A binder for this thioredoxin family protein from Paenibacillus faces a mixed surface. The site is mostly helical, with greasy side chains lying among charged ones of both signs. Covering the grease frees it from water, which is favorable, but covering a charge is costly unless it gets a polar partner in return.

The target sequence: MLTIRELDEQELLQKLENPGTPLAILAVSPFCGTCQVALRMLDIAGHLLPEEVELIRADVNRMPAFVQSLRISSVPALLAVRQDRSVAEPVLYAVQSVEHILDYIRRGTAT

The starting design, a 76-residue minibinder: SEIERVLDEFVGEENREHREEIRQILEQLVNLYRAMPEVTEEQVFRIFLAYLEGLGVEVDPERLRRAIRRALRAGN

Predicted complex (target, then binder):
């Protein structure tokens, strides 16, 4: 079963500065009910994604640089990052279904 | 509904606290199956089984597989 990893800001920024596995990053807040639904949908989607796609949850209250650099305006917010760390898709705020998450991540992590 | 039949069969009184969460997971999987042609019945079964096991809900996998298949085929 895939596990969504929680990283601190320095760990996340380091991952973003260096090529590596494709990433799906869900920006959340611990007191956000819609974030909990989004995390469940991401976990379901993870079962259908290639194993190399790394799933990350990011607490926006602890990540001011990440929030600022991506201009994150609300949570939940989903970002897909490619192996070379390019970001081809805008941040997804309408995290409405597992299908939408899958489509977004597949497009956003494709090479 | 076939979703309620699955819940009635596999989520007993000892797991009633999880019933609404399990319903939501199954609804999401059924919706996913119907929205995406590449999602298979076996994938839905395997994912749902993993969630039940993670919640400590014990099920007979073969009975569950048949019930999931029935639930997925009942919708048009």
């Amino acid at each position: 079963m895939l596990t969504i990893r929680e990283l601190d800001e320095q760990e996340l920024l380091q991952k973003l500065e260096n090529p590596g596995t494709p990433l799906a990053i869900l920006a959340v807040s611990p007191f956000c009910g819609t974030c909990q639904v989004a995390l469940r949908m991401l976990d379901i989607a993870g079962h259908l994604l290639p194993e190399e796609v790394e799933l990350i949850r990011a607490d926006v209250n602890r990540m001011p640089a990440f929030v600022q650099s991506l201009r994150i305006s609300s949570v939940p917010a989903l970002l897909a990052v490619r192996q070379d760390r390019s970001v081809a898709e805008p941040v997804l705020y309408a995290v409405q279904s597992v299908e939408h998450i899958l489509d977004y991540i597949r497009r956003g992590t494709a090479t | 509904s076939e979703i309620e039949r699955v819940l009635d069969e596999f989520v007993g009184e000892e797991n009633r606290e999880h019933r609404e969460e399990i319903r939501q997971i199954l609804e999401q999987l059924v919706n996913l199956y119907r929205a995406m042609p590449e999602v298979t019945e076996e994938q839905v079964f395997r994912i749902f089984l993993a969630y039940l096991e993670g919640l400590g809900v014990e099920v007979d996998p073969e009975r569950l597989r048949r019930a999931i298949r029935r639930a997925l085929r009942a919708g048009n």

Nothing here is measured: every structure and every outcome is a computer prediction. Each design adds mutations to the best binder so far, called the template. Mutations are always in the binder, which meets the target through helix 2, helix 3 and the loop between them.

## Design 1: E21A+A50L

E21 on helix 2 grazes target R40, and A50 on helix 3 grazes target M1. Does E21A+A50L help or harm binding?

Neither, really, according to the prediction. A21 still brushes target R40, L50 brushes target H47, and binder Y51 gains a hydrogen bond to the backbone of target I44. Trading glancing contacts for others seems to matter little, and the starting design stays the template.

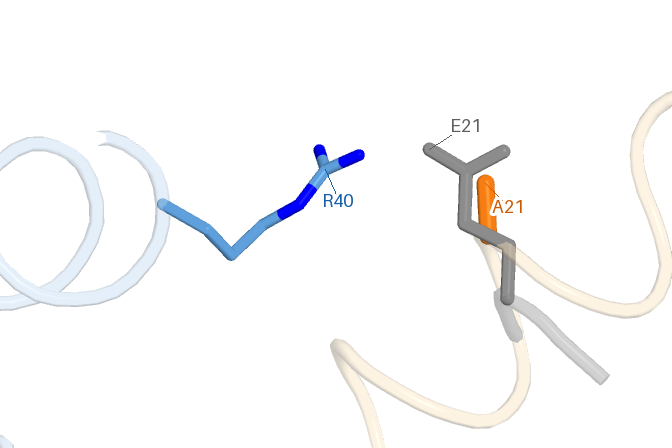
E21A beside target R40, with the old side chain in gray, the new one in orange and the target in blue. Each close-up shows one of several predicted models, with close polar atoms joined by dashes; the text counts only contacts that most of the models share.

## Design 2: Y51L

Y51 on helix 3 hydrogen-bonds to target D43 and rests against target I44. Does Y51L loosen the binder's hold?

No, the predicted hold becomes firmer. Leucine gives up the hydrogen bond but stays against target I44, where binder I47 now joins it. Tyrosine's bond appears dispensable, and leucine may let the helix settle more comfortably on this nonpolar spot. Y51L enters the template.

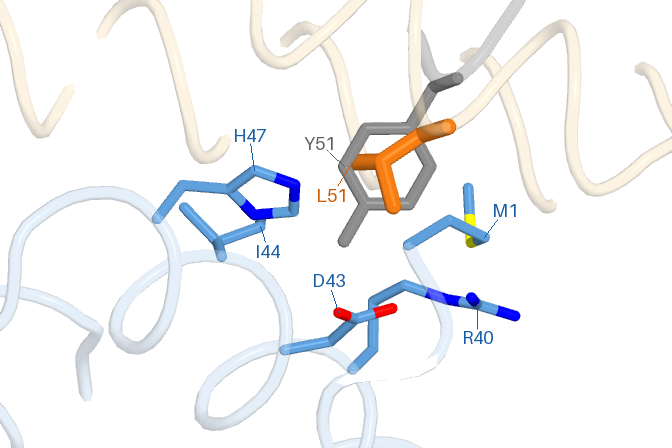
Y51L among target M1, R40, D43, I44 and H47.

## Design 3: E38W+L51N

E38 in the loop forms a salt bridge with target R106, while L51 leans on target I44. Is E38W+L51N an improvement over the template?

No, it is predicted to be a long step backward. W38 lies against target L48 and R106, N51 only skims target D43, and binder I47 loses target I44. A small polar residue at 51 probably covers that greasy patch poorly, though the loop mutation may share the blame.

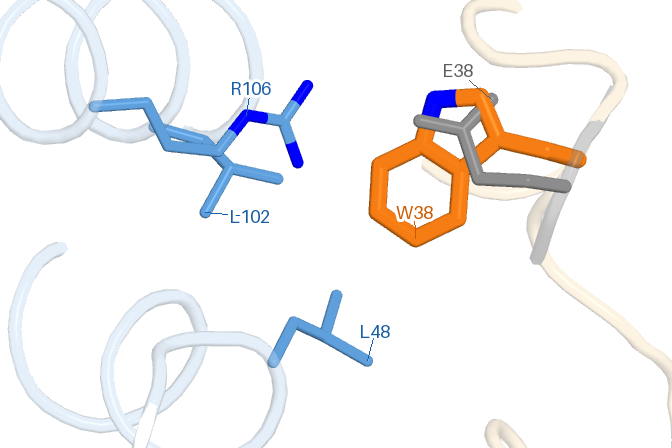
E38W with target L48, L102 and R106.

## Design 4: Q28L+L55F

In the template, Q28 on helix 2 lightly touches target V37, R40, M41 and I44, and L55 on helix 3 has no lasting target contact. Is Q28L+L55F an improvement or a regression?

An improvement in predicted binding. L28 nestles against target R40, M41 and I44, although binder L51 eases away from I44. Leucine plausibly suits these carbon-rich side chains better than a polar amide does. F55 stays off the interface, but its share cannot be separated out. Both mutations carry forward.

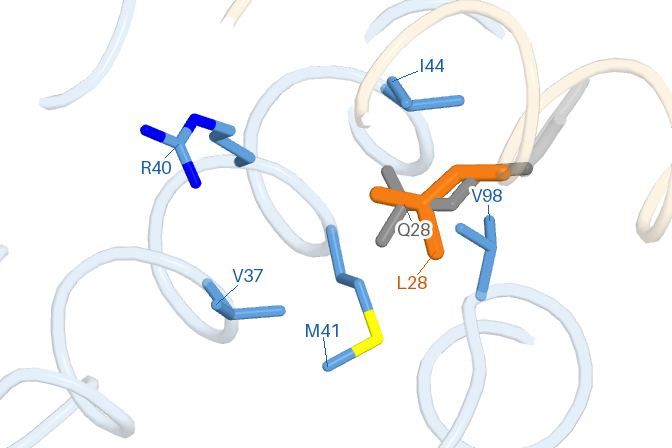
Q28L facing target V37, R40, M41, I44 and V98.

## Design 5: Q24R+L28E

Q24 on helix 2 hydrogen-bonds to target R40, and L28 covers target R40, M41 and I44. Is binding worse or better with Q24R+L28E?

Far worse, as modelled. R24 has no stable partner, E28 shifts to target V98 and hydrogen-bonds to its backbone, and binder L29 loses target I44. Either mutation could be costly: one brings positive charge toward an arginine, and the other puts an acid at a greasy spot.

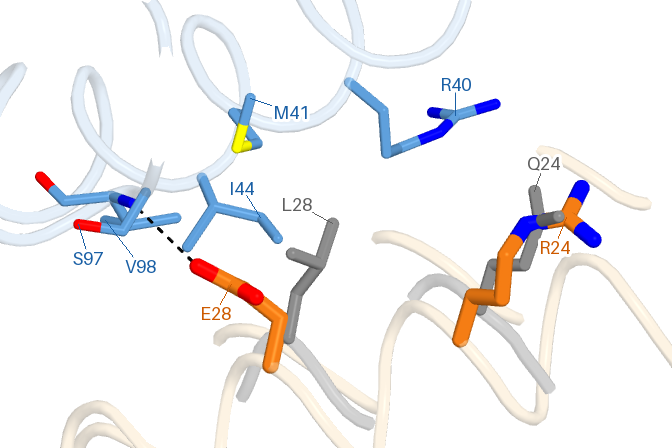
Q24R+L28E with target R40, M41, I44, S97 and V98.

## Design 6: E21Q+L29E

In the current template, E21 lies along target R40 and forms a salt bridge with it, while L29 on helix 2 touches target I44. Is E21Q+L29E harmful or helpful?

Very harmful, the prediction suggests. The binder cannot be placed reliably on the target, so there are no new contacts to read. Losing the salt bridge and putting a charge beside an isoleucine are both plausible causes.

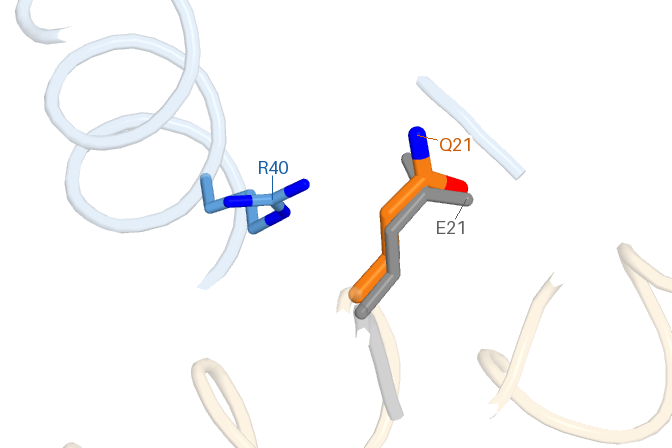
E21Q near target R40, with the variant laid onto the template's pose.

## Design 7: N31D+L51W

N31 on helix 2 makes no consistent target contact, and L51 by now only grazes target M1, D43 and I44. Does N31D+L51W help or harm?

It helps predicted binding. W51 spreads across target M1, R40 and D43 and hydrogen-bonds to D43, while binder I25 gains contact with target I44. Tryptophan offers a broad nonpolar face and an NH donor, a likely match for this mixed patch. D31 finds no partner, though an indirect contribution is possible. Both mutations join the template.

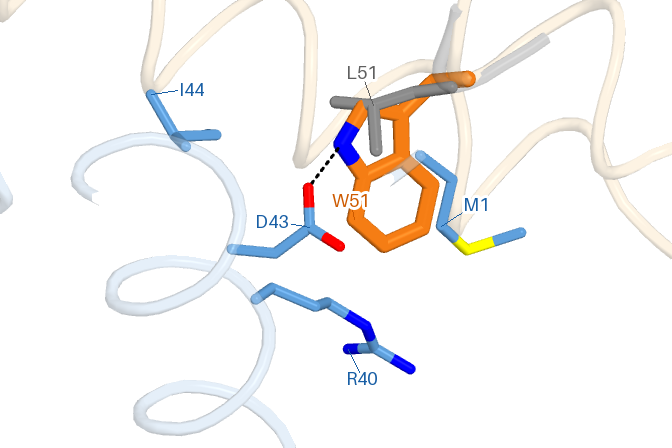
L51W with target M1, R40, D43 and I44.

## Design 8: I25V+V39N

I25 on helix 2 sits against target R40 and I44, and V39 in the loop just reaches target L48. Does I25V+V39N reduce the binder's hold?

Yes, the modelled hold is sharply reduced. The shorter V25 only skims its partners, N39 has no firm target contact, and binder E38 loses its bridge to target R106. Position 25 may need isoleucine's reach, or asparagine may unsettle the loop.

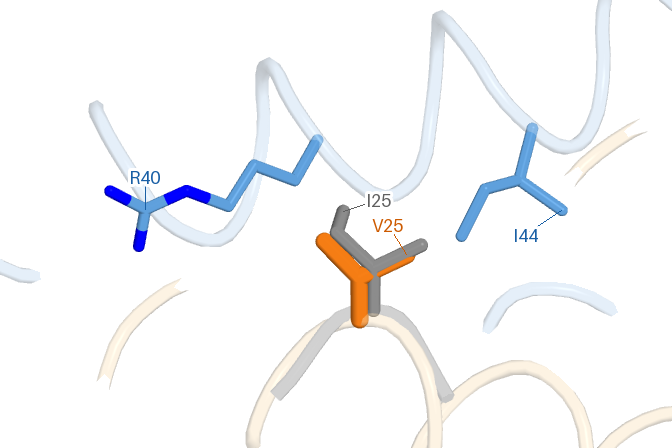
I25V next to target R40 and I44.

## Design 9: E38D

E38 pairs with the positive charge of target R106. Is E38D, the same negative charge on a shorter arm, an improvement?

No, predicted binding is on par. D38 makes no lasting contact with the target, which suggests the salt bridge contributes little, as is common for charge pairs exposed to water. The template keeps E38.

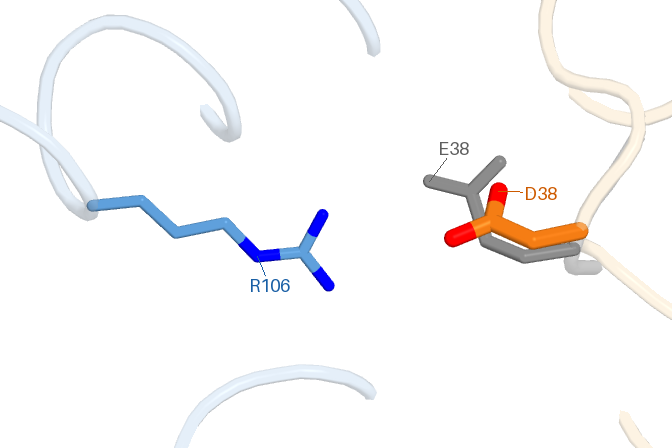
E38D near target R106.

## Design 10: L29F

L29 rests on target I44. For binding, is the larger, aromatic L29F an improvement or a regression?

A large predicted regression. F29 still meets target I44, but binder W51 loses its contact with target R40. The rigid ring may shift how the helices sit, so being hydrophobic does not seem to be enough here.

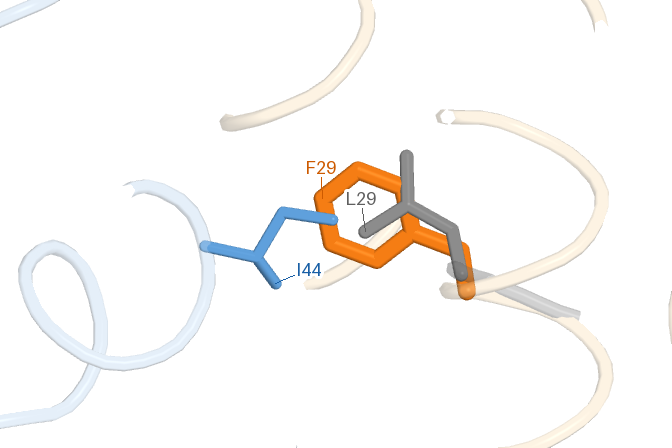
L29F beside target I44.

## Design 11: L28H+E38D

L28 lies against target M41 and I44, and E38 bridges to target R106. Is binding worse or better with L28H+E38D?

Much worse, by the computation. H28 touches the same residues, and D38 lets go of the target. Since E38D alone makes little difference, L28H is the likely cause, perhaps because it buries polar ring nitrogens against nonpolar side chains.

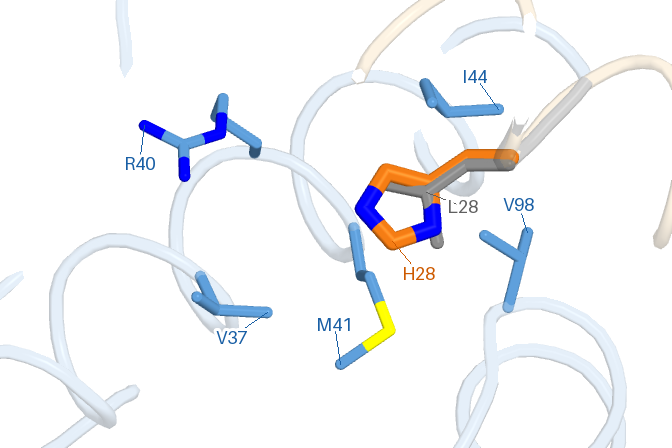
L28H among target V37, R40, M41, I44 and V98.

## Design 12: Q43H

Q43 on helix 3 leans against target L48. Is Q43H harmful or helpful?

Neither, as far as the prediction goes. H43 keeps the contact with target L48, so this position seems content with either medium-sized polar side chain. Q43 stays in the template.

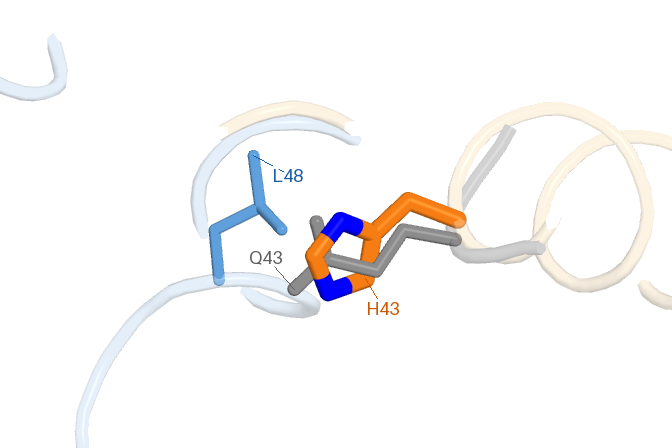
Q43H beside target L48.

## Design 13: Q24I+E38V

Q24 hydrogen-bonds to target R40, and E38 pairs with target R106. Does Q24I+E38V help or harm binding?

It harms predicted binding badly. Neither new side chain engages the target, binder I25 loses target I44, and binder Q43 and I47 both lose target L48. Design 9 tolerates losing the salt bridge, which casts suspicion on Q24I, but a branched valine could also distort the loop.

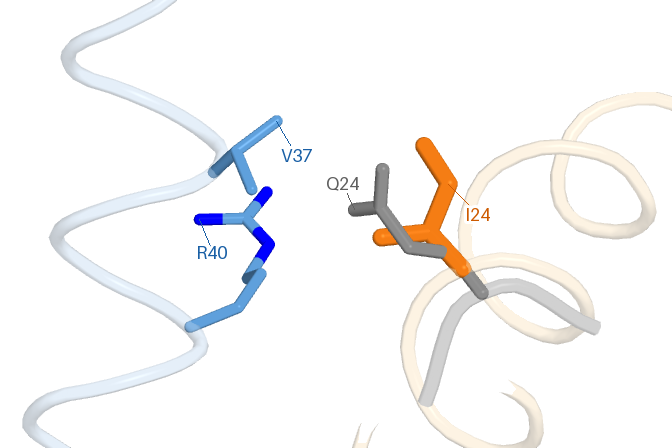
Q24I with target V37 and R40.

## Design 14: A50G

The backbone of A50 now hydrogen-bonds to the backbone of target M1. Does A50G weaken the hold?

No, the computed hold is about the same. Glycine keeps the bond, which needs no side chain. Binder I25 slips off target I44 and binder I47 off target L48, and the contacts do not explain why this costs so little. The template retains A50.

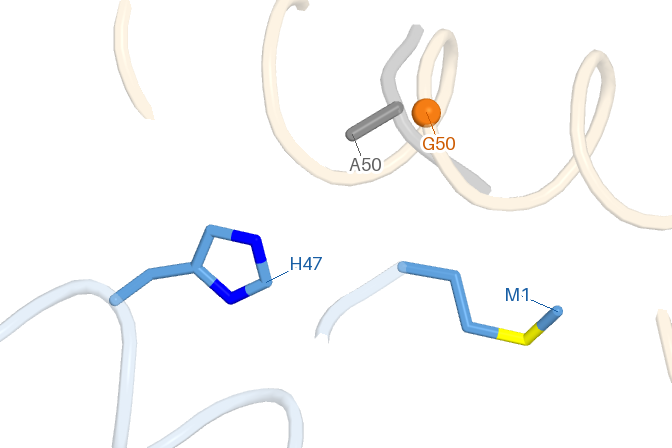
A50G with target M1 and H47.

## Design 15: L28A+E38R

L28 covers target M41 and I44, while E38 complements the charge of target R106. Does L28A+E38R improve on the template?

No, it is a big step backward in predicted binding. A28 merely brushes target I44 and V98, R38 has no stable partner, and binder I25 loses target I44. Alanine is probably too small to fill leucine's place, and repulsion between binder R38 and target R106 may add to the cost.

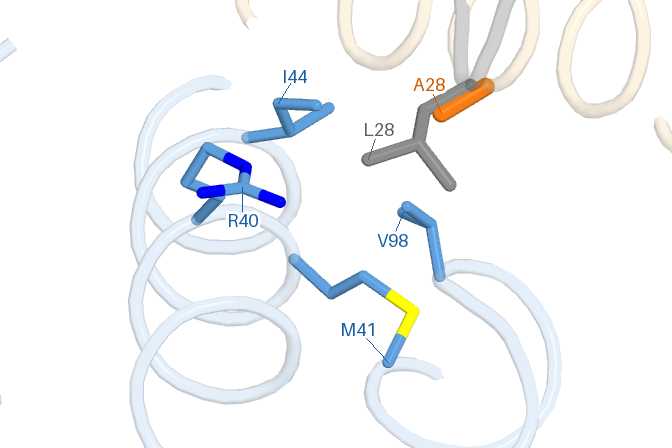
L28A facing target R40, M41, I44 and V98.

## Design 16: L29G+G54S

L29 contacts target I44, and G54 on helix 3 grazes target M1. Is L29G+G54S an improvement or a regression?

A steep regression, as modelled. S54 sits closer against target M1, but G29 loses touch with the target and binder W51 comes off target R40. Glycine removes nonpolar bulk and tends to destabilize helices, which could outweigh anything serine adds.

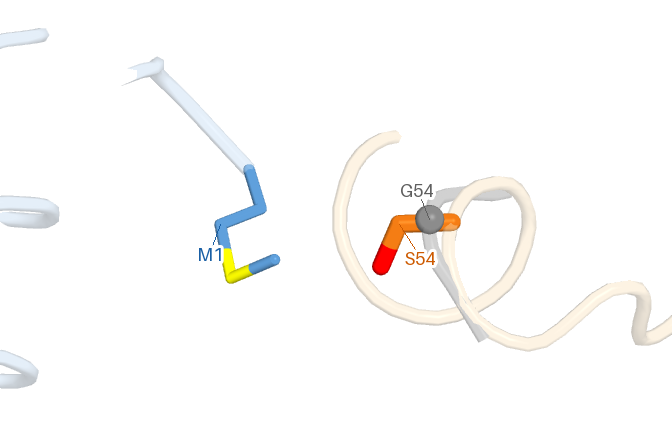
G54S beside target M1.

## Design 17: E21N+L32K

E21 forms its salt bridge with target R40, and L32 on helix 2 lies against target V98 and E99. Is binding worse or better with E21N+L32K?

The prediction is far worse, and it offers no trustworthy arrangement of the complex. Lysine might look like a partner for target E99, but it also brings charge toward the nonpolar V98. That, the loss of the acid at 21, or both could be responsible.

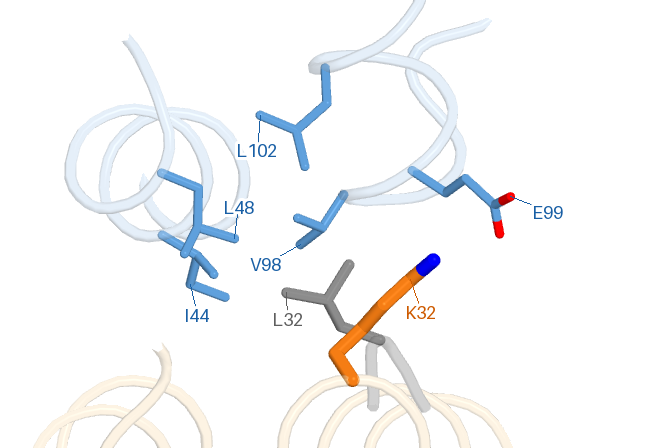
L32K with target I44, L48, V98, E99 and L102.

## Design 18: Q24K+M36Y

Q24 hydrogen-bonds to target R40, and M36 in the loop rests on target E99 and L102. Is Q24K+M36Y harmful or helpful?

Severely harmful, going by the prediction. Y36 keeps methionine's partners and adds contacts and hydrogen bonds with target D103 and R106. However, K24 puts a positive charge close to target R40, and binder W51 loses that arginine. Repulsion is a likely factor, though tyrosine is not cleared.

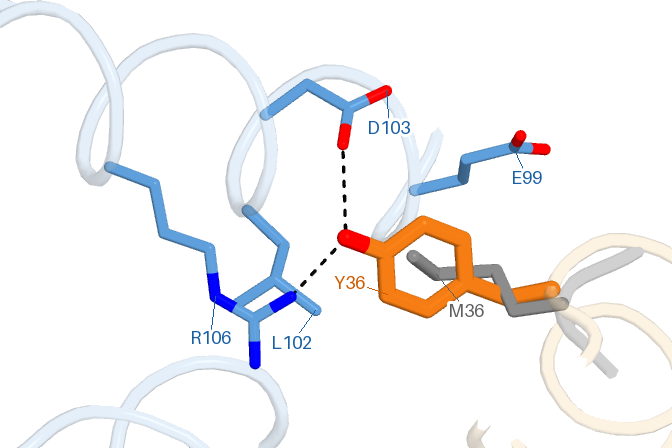
M36Y with target E99, L102, D103 and R106.

## Design 19: L29I+M36Y

L29 meets target I44, and M36 meets target E99 and L102. Does L29I+M36Y help or harm?

It harms predicted binding, though less than Design 18. I29 still touches target I44 and Y36 again hydrogen-bonds to target D103 and R106, but binder I25 loses target I44. Isoleucine branches closer to the backbone than leucine and may fit less well. Neither mutation is tested alone, so the cause stays open.

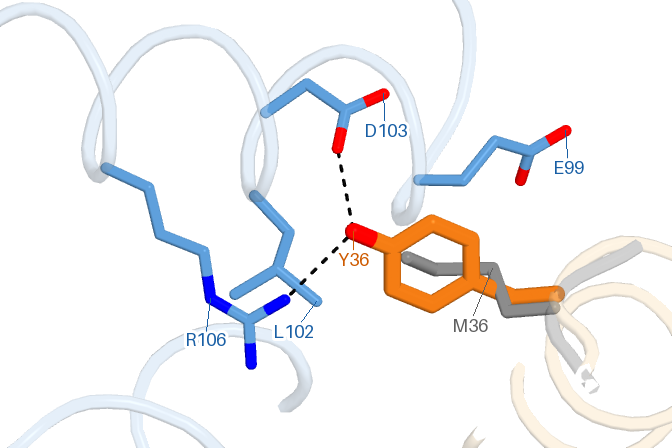
M36Y, here in the L29I design, with target E99, L102, D103 and R106.

## What the predictions favor

The best binder is Design 7, which carries Q28L+N31D+Y51W+L55F relative to the start and is predicted to bind far better, in a confidently modelled complex.

Its sequence: SEIERVLDEFVGEENREHREEIRQILELLVDLYRAMPEVTEEQVFRIFLAWLEGFGVEVDPERLRRAIRRALRAGN

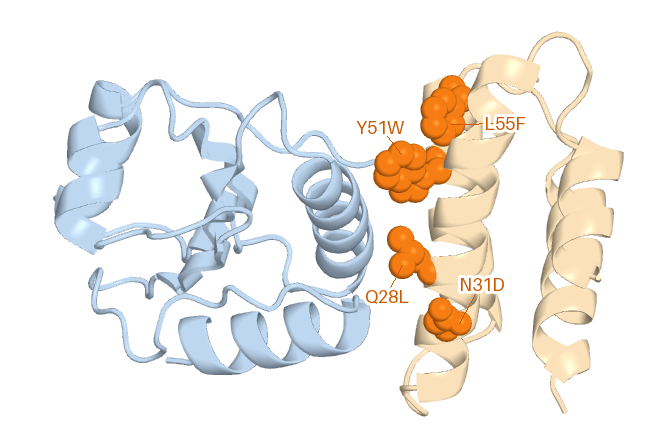
The whole final complex, with the target in pale blue, the binder in pale orange and the side chains that differ from the start as orange spheres.

The predictions favor a well-fitted aliphatic face on helix 2: binder I25, L28 and L29 around target I44, with L28 also covering target M41 and L32 reaching target V98. The clearest evidence is for leucine at 28 and 29, where every design that replaces it fares worse, whether the substitute is small, charged, aromatic or differently branched.

Around that core, they favor suitable partners for target R40: an acid at binder position 21 and a neutral hydrogen-bond acceptor at 24, though the evidence comes from paired mutations. Position 51 does best with a large, mostly nonpolar side chain, and tryptophan there reaches target M1, R40 and D43. Binder M36 and I47 extend the cover to target L102, H47 and L48.

The edges look more forgiving, with E38D, Q43H and A50G each leaving predicted binding about the same. What the predictions advise against is putting positive charge near target R40, changing the shape or polarity of the side chains around target I44, and counting on extra hydrogen bonds at the rim to make up for either.